Tuning a nanobody against the calponin-homology domain of Arabidopsis KIN-14H

The surface this nanobody covers lies on the calponin-homology domain of the kinesin-like protein KIN-14H from Arabidopsis thaliana. It is a largely helical patch in which phenylalanine, leucine and valine side chains sit alongside an arginine and several glutamates. All the structures and binding effects described here come from computation, and none has been measured.

Target sequence: DLRRYEAARWVRNTLGVVGGRDLPADPSEEDFRIALRSGILLCNVLNRVKPGAVPKVVEAPNDPLVNQDGAALSAFQYFENLRNFLVFVEEMGIPTFEVSDFEKGGKSARIVECVLALKSYRE

Starting nanobody: EVQLVESGGGVVQPGGSLRLSCAASGFRYRTYFSYWYRQAAGIERELIAAITSGGTTLYVDSVKGRFTISRDNSENTMYLQMNSLRAEDTGLYYCARFMRIRIGGRRYLTDIWGQGTLVTVSS

Backbone model:
């Protein structure tokens, strides 16, 4: 739990209020997964660590299917965000996660490890 | 090296059915997700269905309820069952896998594509 809170707080602090407002500071595993599964926050954080890493981040207004547990891939544009993020962090040598980690019943641990590794890479 | 081979395309009347197959051959790497694209003449390739490593499926609205993506237990073959086919479903159907591969001792995440199989729906 503490590592998930650290990861969430770092993402929020890195992106500021506008970019990070949909991620609670002390999220449950479910809230963490749901907030990050569009890939928008992850790509934006990656671009702060490595400018230009994901040149085009796909943003779609308020897709209700992305906000439902088990529906992370219903918006094809968000699928591209996660794919592009994973391609870049794999080349950085940072631990990766699977897209299935965002599905209902998935665990946040690999996502948290990836985010904290990005934090350490920056620092 | 992994290669993907599609089969099952053909000519069918409106309302008919086809089952497409996509077989992987060569060295097997962990597949993150698999998908089908289609390309009508003069149009960019569009993603129409995906399945994650965890088994979650995703479809565009135009094929929901008519098409079903699946895979066999070995995960060597992926399928697209297409029912209630319409003239606008005509096109070249590609399968793809997003997977980790190893080149020269270094790991990469990339899409591996098949060659395509043609589906023609005509009265």
């Amino acid at each position: 739990d503490l590592r998930r809170y650290e990861a969430a707080r770092w993402v929020r602090n890195t992106l500021g209020v506008v970019g990070g407002r949909d991620l609670p500071a002390d999220p449950s595993e479910e809230d963490f997964r749901i907030a990050l599964r569009s890939g928008i926050l992850l790509c934006n954080v990656l671009n702060r660590v490595k400018p230009g890493a994901v040149p085009k981040v796909v943003e779609a207004p308020n897709d209700p299917l992305v906000n439902q547990d088990g529906a992370a891939l219903s918006a094809f544009q968000y699928f591209e965000n996660l794919r592009n993020f994973l391609v870049f962090v794999e080349e950085m040598g940072i631990p990766t996660f699977e897209v299935s980690d965002f599905e209902k019943g998935g665990k946040s641990a690999r996502i948290v490890e990836c985010v904290l590794a990005l934090k350490s890479y920056r620092e | 090296e992994v290669q993907l081979v599609e089969s099952g395309g053909g000519v069918v009347q409106p309302g008919g059915s086809l089952r497409l197959s996509c077989a992987a051959s060569g060295f097997r790497y962990r597949t993150y997700f698999s998908y089908w694209y289609r390309q009508a003449a003069g149009i960019e390739r569009e993603l129409i269905a995906a399945i994650t490593s965890g088994g979650t499926t995703l479809y565009v609205d135009s094929v929901k309820g008519r098409f079903t993506i699946s895979r066999d237990n070995s995960e060597n073959t992926m399928y697209l069952q297409m029912n209630s086919l319409r003239a606008e479903d005509t096109g070249l159907y590609y399968c793809a896998r997003f997977m980790r591969i190893r080149i020269g001792g270094r790991r990469y995440l990339t899409d591996i594509w098949g060659q395509g199989t043609l589906v023609t729906v005509s009265s």

Residues are numbered sequentially along each chain, without an antibody numbering scheme. In the starting model, the binder's framework and CDR2 cover target Phe76, CDR1 and CDR2 meet the stretch from target Glu98 to Glu103, and CDR3 lies across target Arg83, Leu86, Val87 and Glu90. Every swap is made in the binder, and each mutant is built from and compared with the baseline, the best design so far.

1. Following p.Leu58Pro, predicted binding to the target is essentially unaltered. Binder Leu58, in CDR2, rests against target Phe76. Proline keeps that contact and also reaches target Ser74 and Phe79, but touching more residues brings no evident benefit. The starting design remains the baseline.

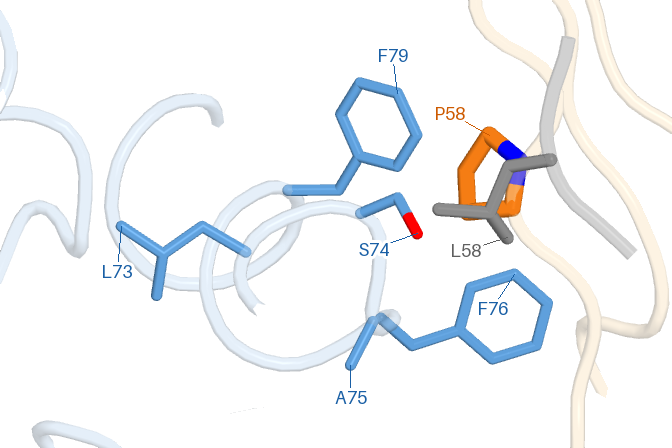
The p.Leu58Pro swap near target Ser74, Phe76 and Phe79, with the old side chain in gray, the new one in orange and target residues in blue. Dashes in these pictures mark polar contacts in a single prediction; the description keeps to bonds found in a majority of the models.

2. If p.Asp111Asn is made, binding is expected to be compromised. Binder Asp111, in CDR3, forms a salt bridge with target Arg83, whereas asparagine only grazes it. The two side chains are nearly the same size, so the negative charge is probably what matters. Aspartate stays.

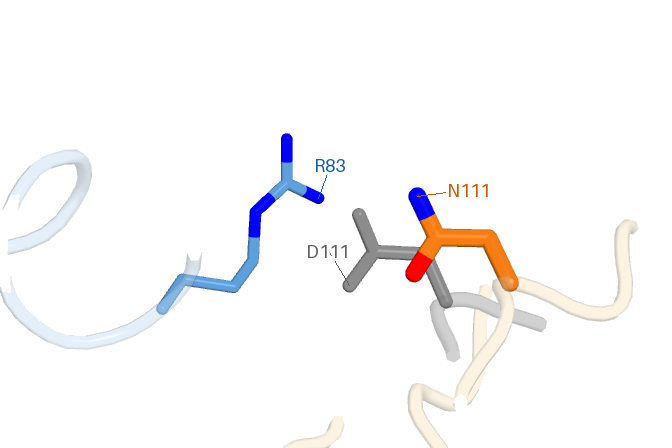
The p.Asp111Asn swap beside target Arg83.

3. In silico, p.Thr56Arg/p.Leu109Glu should lower affinity sharply. In the baseline, binder Thr56 in CDR2 hydrogen-bonds to target Glu103, and binder Leu109 in CDR3 lies against target Leu86, Val87 and Glu90. The mutant cannot be placed reliably on the target and is dropped. A glutamate plausibly suits neither those hydrophobic neighbors nor the acidic one, though the arginine may contribute too.

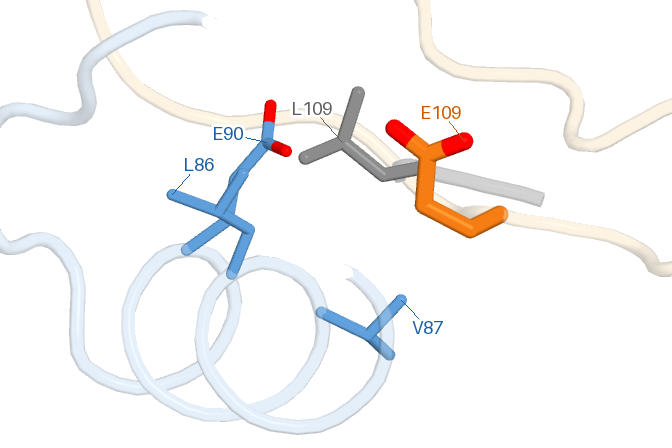
The p.Leu109Glu swap with target Leu86, Val87 and Glu90.

4. What p.Arg100Thr/p.Tyr108Phe does to predicted binding is weaken it greatly. Both positions belong to CDR3. Binder Arg100 makes a salt bridge with target Glu90 and a hydrogen bond to target Thr96, while binder Tyr108 only skims target Glu90 and Glu91. Losing the arginine is the likelier cause, but there is no trustworthy model of the new contacts. Neither swap is kept.

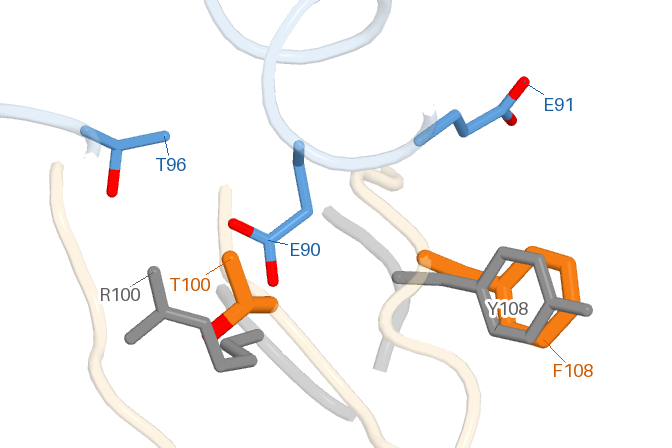
The p.Arg100Thr/p.Tyr108Phe swaps, overlaid on the baseline pose, with target Glu90, Glu91 and Thr96.

5. Computationally, the binder carrying p.Tyr59Trp/p.Asp111Glu binds less well than the baseline. Binder Tyr59, in CDR2, hardly reaches target Phe76, while binder Asp111 pairs with target Arg83. Glutamate preserves the charge but may be too long for that pairing, or the bulky tryptophan may be at fault. The mutant's placement is too uncertain to tell, and it is set aside.

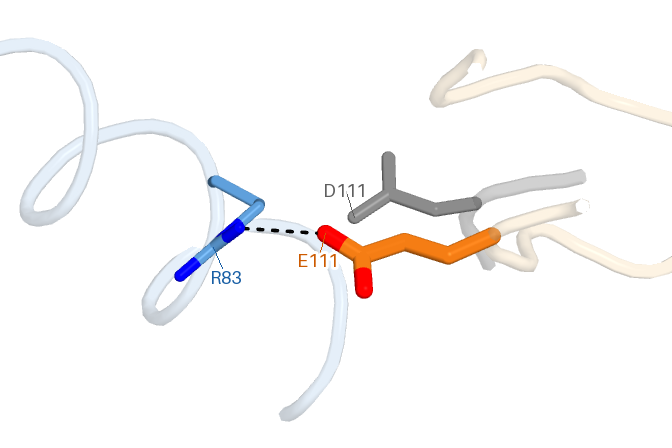
The p.Asp111Glu swap beside target Arg83.

6. Following p.Phe98Ile/p.Arg107Ser, modelled binding is greatly reduced. In the baseline's CDR3, Phe98 sits on target Arg83, Leu86 and Val87, and Arg107 forms a salt bridge with target Glu90. The mutant gives up an aromatic ring and a positive charge together, and no dependable binding geometry emerges. Either loss could be responsible, and both original residues stay.

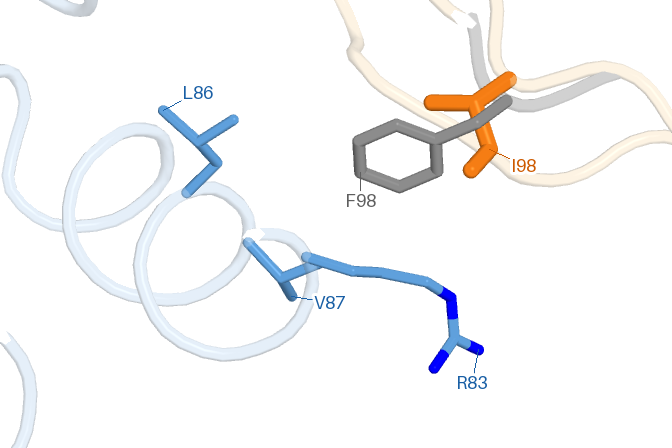
The p.Phe98Ile swap, overlaid on the baseline pose, with target Arg83, Leu86 and Val87.

7. If p.Tyr32Leu/p.Leu58Ser is made, binding is predicted to be about the same. Binder position 32, in CDR1, shifts its contact from target Glu98 to Val99, and position 58 shifts from target Phe76 to Ala75. Binder Arg100 gains a salt bridge to target Glu98, while binder Ser53 loses its hydrogen bond to that residue. These and other small changes may cancel out. The baseline is unchanged.

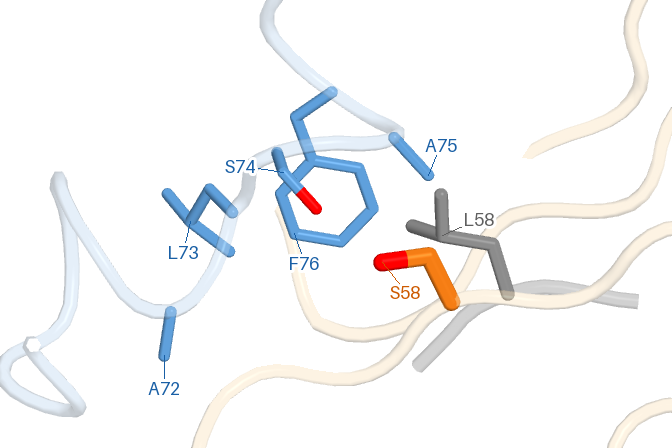
The p.Leu58Ser swap near target Ser74, Ala75 and Phe76.

8. In silico, p.Arg30Lys/p.Arg100Asn should lower affinity by a wide margin. Binder Arg30, in CDR1, forms a salt bridge with target Glu98, and lysine retains the charge for that role. Asparagine, short and neutral, cannot replace the bridge from binder Arg100 to target Glu90. Suspicion therefore falls on position 100, although the complex is too poorly defined to confirm it. The mutant is discarded.

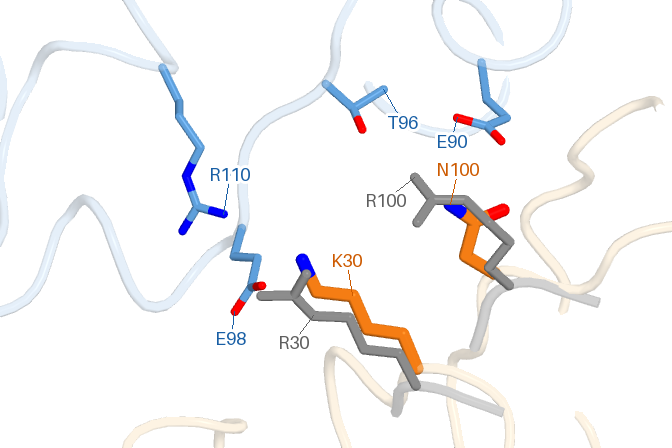
The p.Arg30Lys/p.Arg100Asn swaps, overlaid on the baseline pose, with target Glu90, Thr96, Glu98 and Arg110.

9. What p.Ser53Tyr/p.Phe98Asp is expected to do to binding is weaken it severely. Binder Ser53, in CDR2, hydrogen-bonds to target Glu98 and Ser100, at a spot where tyrosine may be too large. Aspartate at binder position 98 would put a charge where a ring covers target Leu86 and Val87. Both explanations are inferences, since the mutant has no convincing fit, and neither swap goes forward.

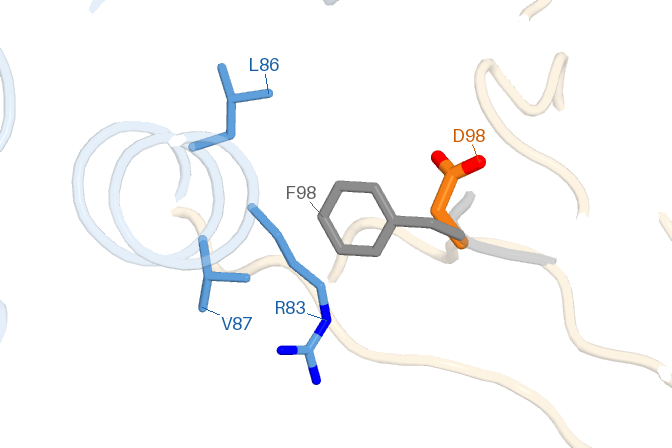
The p.Phe98Asp swap, overlaid on the baseline pose, with target Arg83, Leu86 and Val87.

10. Computationally, the binder carrying p.Arg30His/p.Ser53Asp binds more favorably than the baseline. Binder His30 still leans on target Glu98, giving up the salt bridge but also removing a positive charge from beside target Arg110. Binder Asp53 hydrogen-bonds to target Ser100 and to the backbone of both Val99 and Ser100. Backbone amides are good partners for a carboxylate, which may outweigh repulsion from nearby target Glu98 and Glu103. Neither swap can be credited alone, and both enter the new baseline.

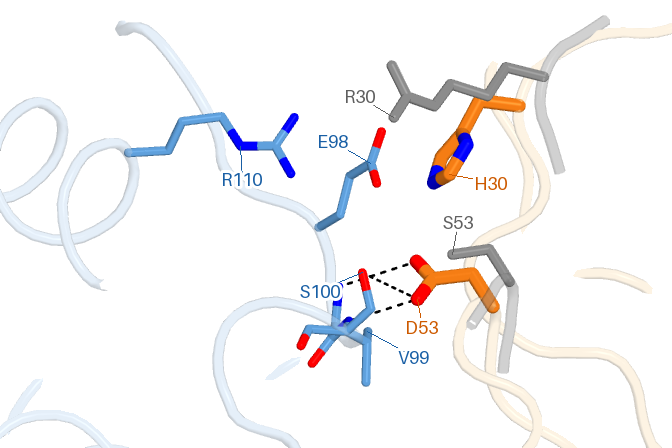
The p.Arg30His/p.Ser53Asp swaps with target Glu98, Val99, Ser100 and Arg110.

11. Following p.Phe33Leu/p.Phe98Tyr, computed binding is much reduced. Binder Phe33, in CDR1, contacts target Phe79 and Val99, while binder Phe98 contacts target Arg83 and Val87. Leucine shrinks the first side chain, and tyrosine adds a hydroxyl to the second that may lack room or a partner. The mutant's position on the target is unresolved, and the baseline stands.

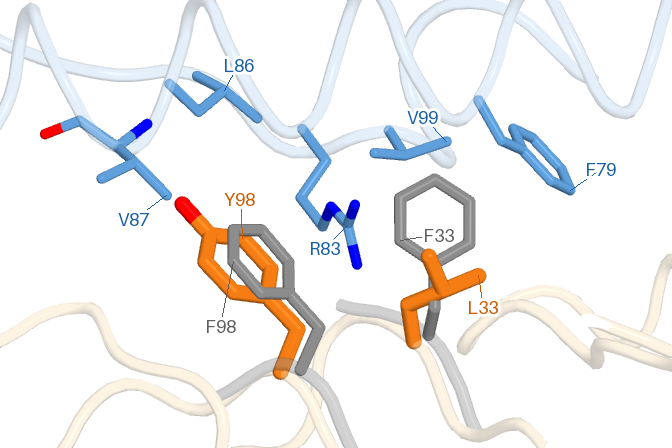
The p.Phe33Leu/p.Phe98Tyr swaps with target Phe79, Arg83, Leu86, Val87 and Val99.

12. If p.Phe33Leu/p.Leu109Met is made, binding is expected to improve. Binder Leu33 keeps the contacts with target Phe79 and Val99. The longer, flexible Met109 retains target Leu86, Val87 and Glu90 and extends to Thr96, while binder Arg100 and Tyr108 settle against target Glu90 and Glu91, respectively. The pair joins the baseline. Because Leu33 is accommodated here, Tyr98 looks the likelier problem in mutant 11.

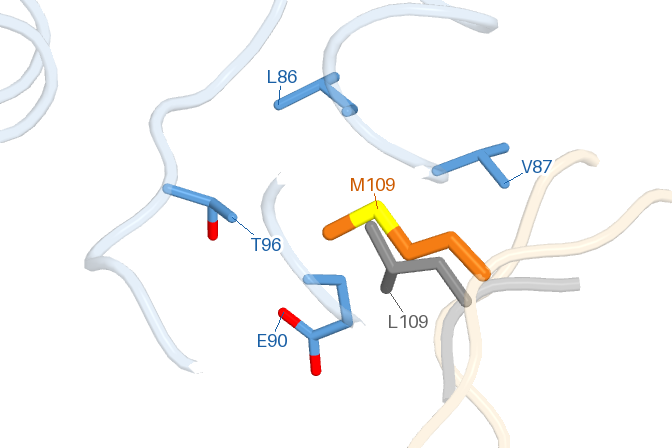
The p.Leu109Met swap with target Leu86, Val87, Glu90 and Thr96.

13. In silico, p.Leu58His should raise affinity for the target. Histidine touches target Ala75, Phe76 and Phe79, just as leucine does in the current baseline, so its partners alone do not explain the gain. Its flat ring may fit the phenylalanines better, or let the interface tighten: binder Leu33 and Tyr35 now reach target Arg83, and binder Ala50 reaches target Phe79. His58 is carried forward.

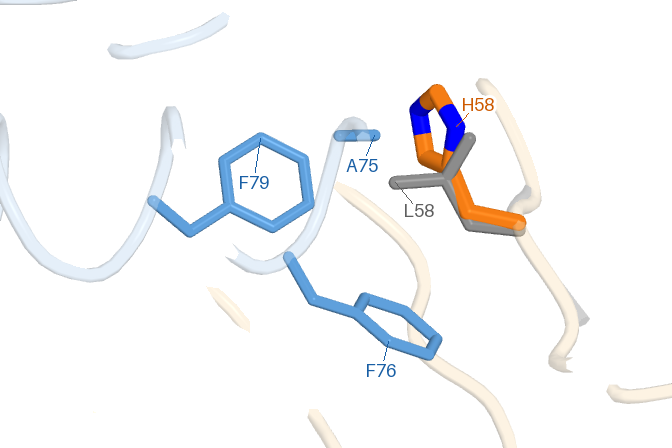
The p.Leu58His swap with target Ala75, Phe76 and Phe79.

14. What p.Leu33Asp/p.Tyr108Lys does to modelled binding is weaken it drastically. Binder Leu33 nestles among target Phe79, Arg83 and Val99, and binder Tyr108 lies on target Glu91. Each new charge has an opposite charge nearby, yet no reliable complex is predicted. Stripping water from an aspartate next to phenylalanine and valine may cost more than an ion pair returns, though the lysine could share the blame. Both swaps are rejected.

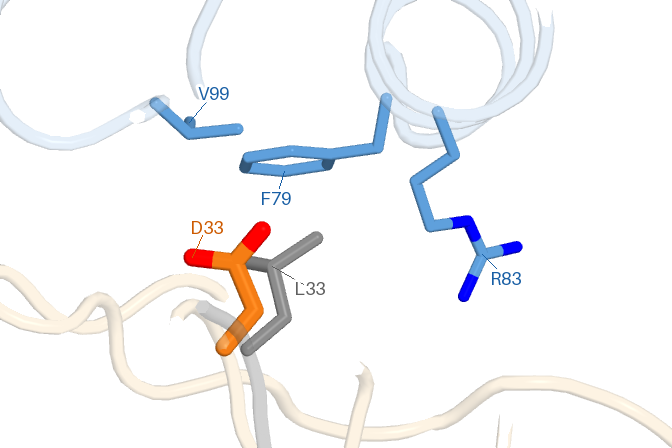
The p.Leu33Asp swap with target Phe79, Arg83 and Val99.

15. Computationally, the binder carrying p.His58Ile/p.Met109Asn binds far less well than the baseline. Binder Ile58 keeps the histidine's partners. Binder Asn109 hydrogen-bonds to the backbone of target Leu86 but no longer reaches Thr96, and binder Tyr35, Ala50 and Arg100 lose some packing. The new hydrogen bond may be poor compensation for methionine's hydrophobic bulk, and losing the histidine may add to the cost. The baseline holds.

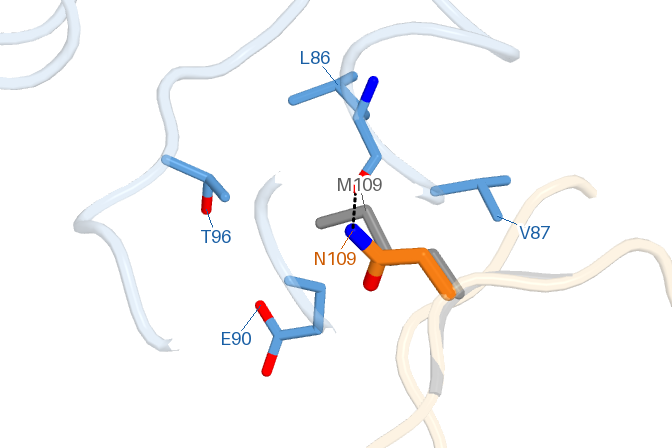
The p.Met109Asn swap with target Leu86, Val87, Glu90 and Thr96.

16. Following p.Ala50Ser/p.Arg100Asn, predicted binding falls steeply. Binder Ala50, in CDR2, fits against target Phe76 and Phe79, which the more polar serine only brushes. Binder Asn100 loses both the salt bridge to target Glu90 and the hydrogen bond to target Thr96. This echoes mutants 4 and 8, although each changes another residue along with Arg100. Neither swap is retained.

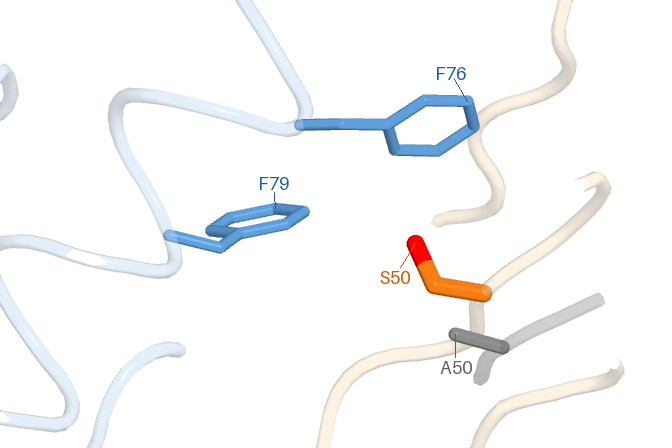
The p.Ala50Ser swap with target Phe76 and Phe79.

17. If p.Tyr32Leu is made alone, binding is expected to be practically untouched. Binder Tyr32 rests on target Glu98, whereas leucine makes only glancing contact with target Leu86, Phe97, Glu98 and Val99. Together with mutant 7, this suggests that the tyrosine's contact contributes little. With nothing gained, Tyr32 stays.

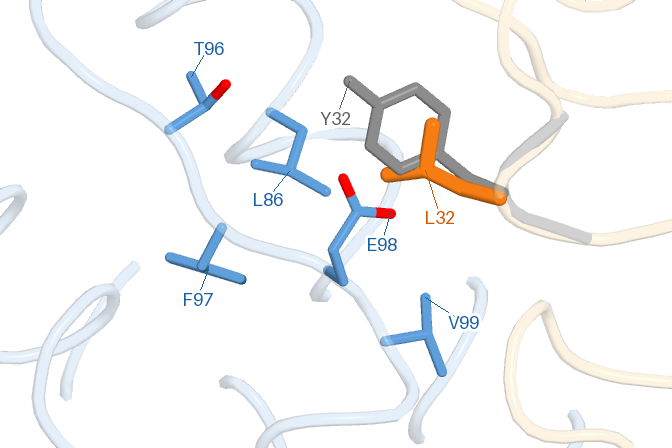
The p.Tyr32Leu swap near target Leu86, Phe97, Glu98 and Val99.

The best design overall is mutant 13, which carries p.Arg30His/p.Phe33Leu/p.Ser53Asp/p.Leu58His/p.Leu109Met. It is predicted to bind far better than the starting nanobody, and its interface is modelled with confidence.

Final nanobody: EVQLVESGGGVVQPGGSLRLSCAASGFRYHTYLSYWYRQAAGIERELIAAITDGGTTHYVDSVKGRFTISRDNSENTMYLQMNSLRAEDTGLYYCARFMRIRIGGRRYMTDIWGQGTLVTVSS

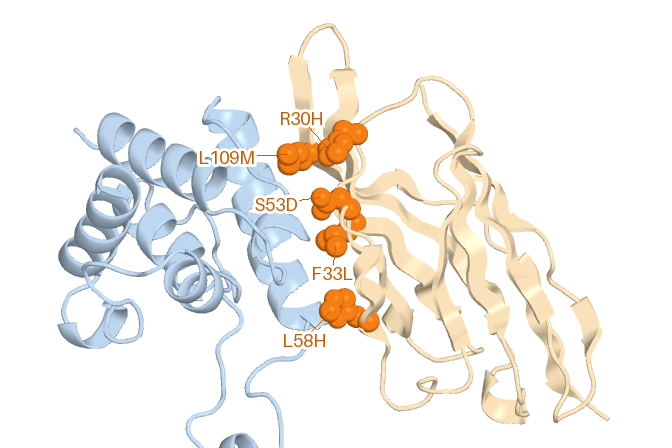
The whole final complex, with the target in pale blue, the binder in pale orange and the side chains that differ from the start as orange spheres.

Against this target, the predictions favor hydrophobic packing supported by well-placed charges. In the binder, that means Phe98 and Met109 over target Leu86 and Val87, and a nonpolar residue such as Leu33 against target Phe79 and Val99. Binder Arg100 and Arg107 pair with target Glu90, and binder Asp111 pairs with target Arg83, the only one of these bridges tested by a lone swap. At target Phe76 and Phe79, histidine is the preferred residue among those tried at binder position 58, with Ala50 alongside. Binder His30 and Asp53 are favored as a pair, supplying hydrogen bonds along target Glu98 to Ser100, while binder position 32 accepts either tyrosine or leucine.

The predictions disfavor neutralizing binder Asp111. On the less direct evidence of paired swaps, they also disfavor acidic residues at binder positions 33, 98 and 109, even conservative replacements of Phe98, a short polar side chain at 109, and the loss of either arginine facing target Glu90, especially Arg100.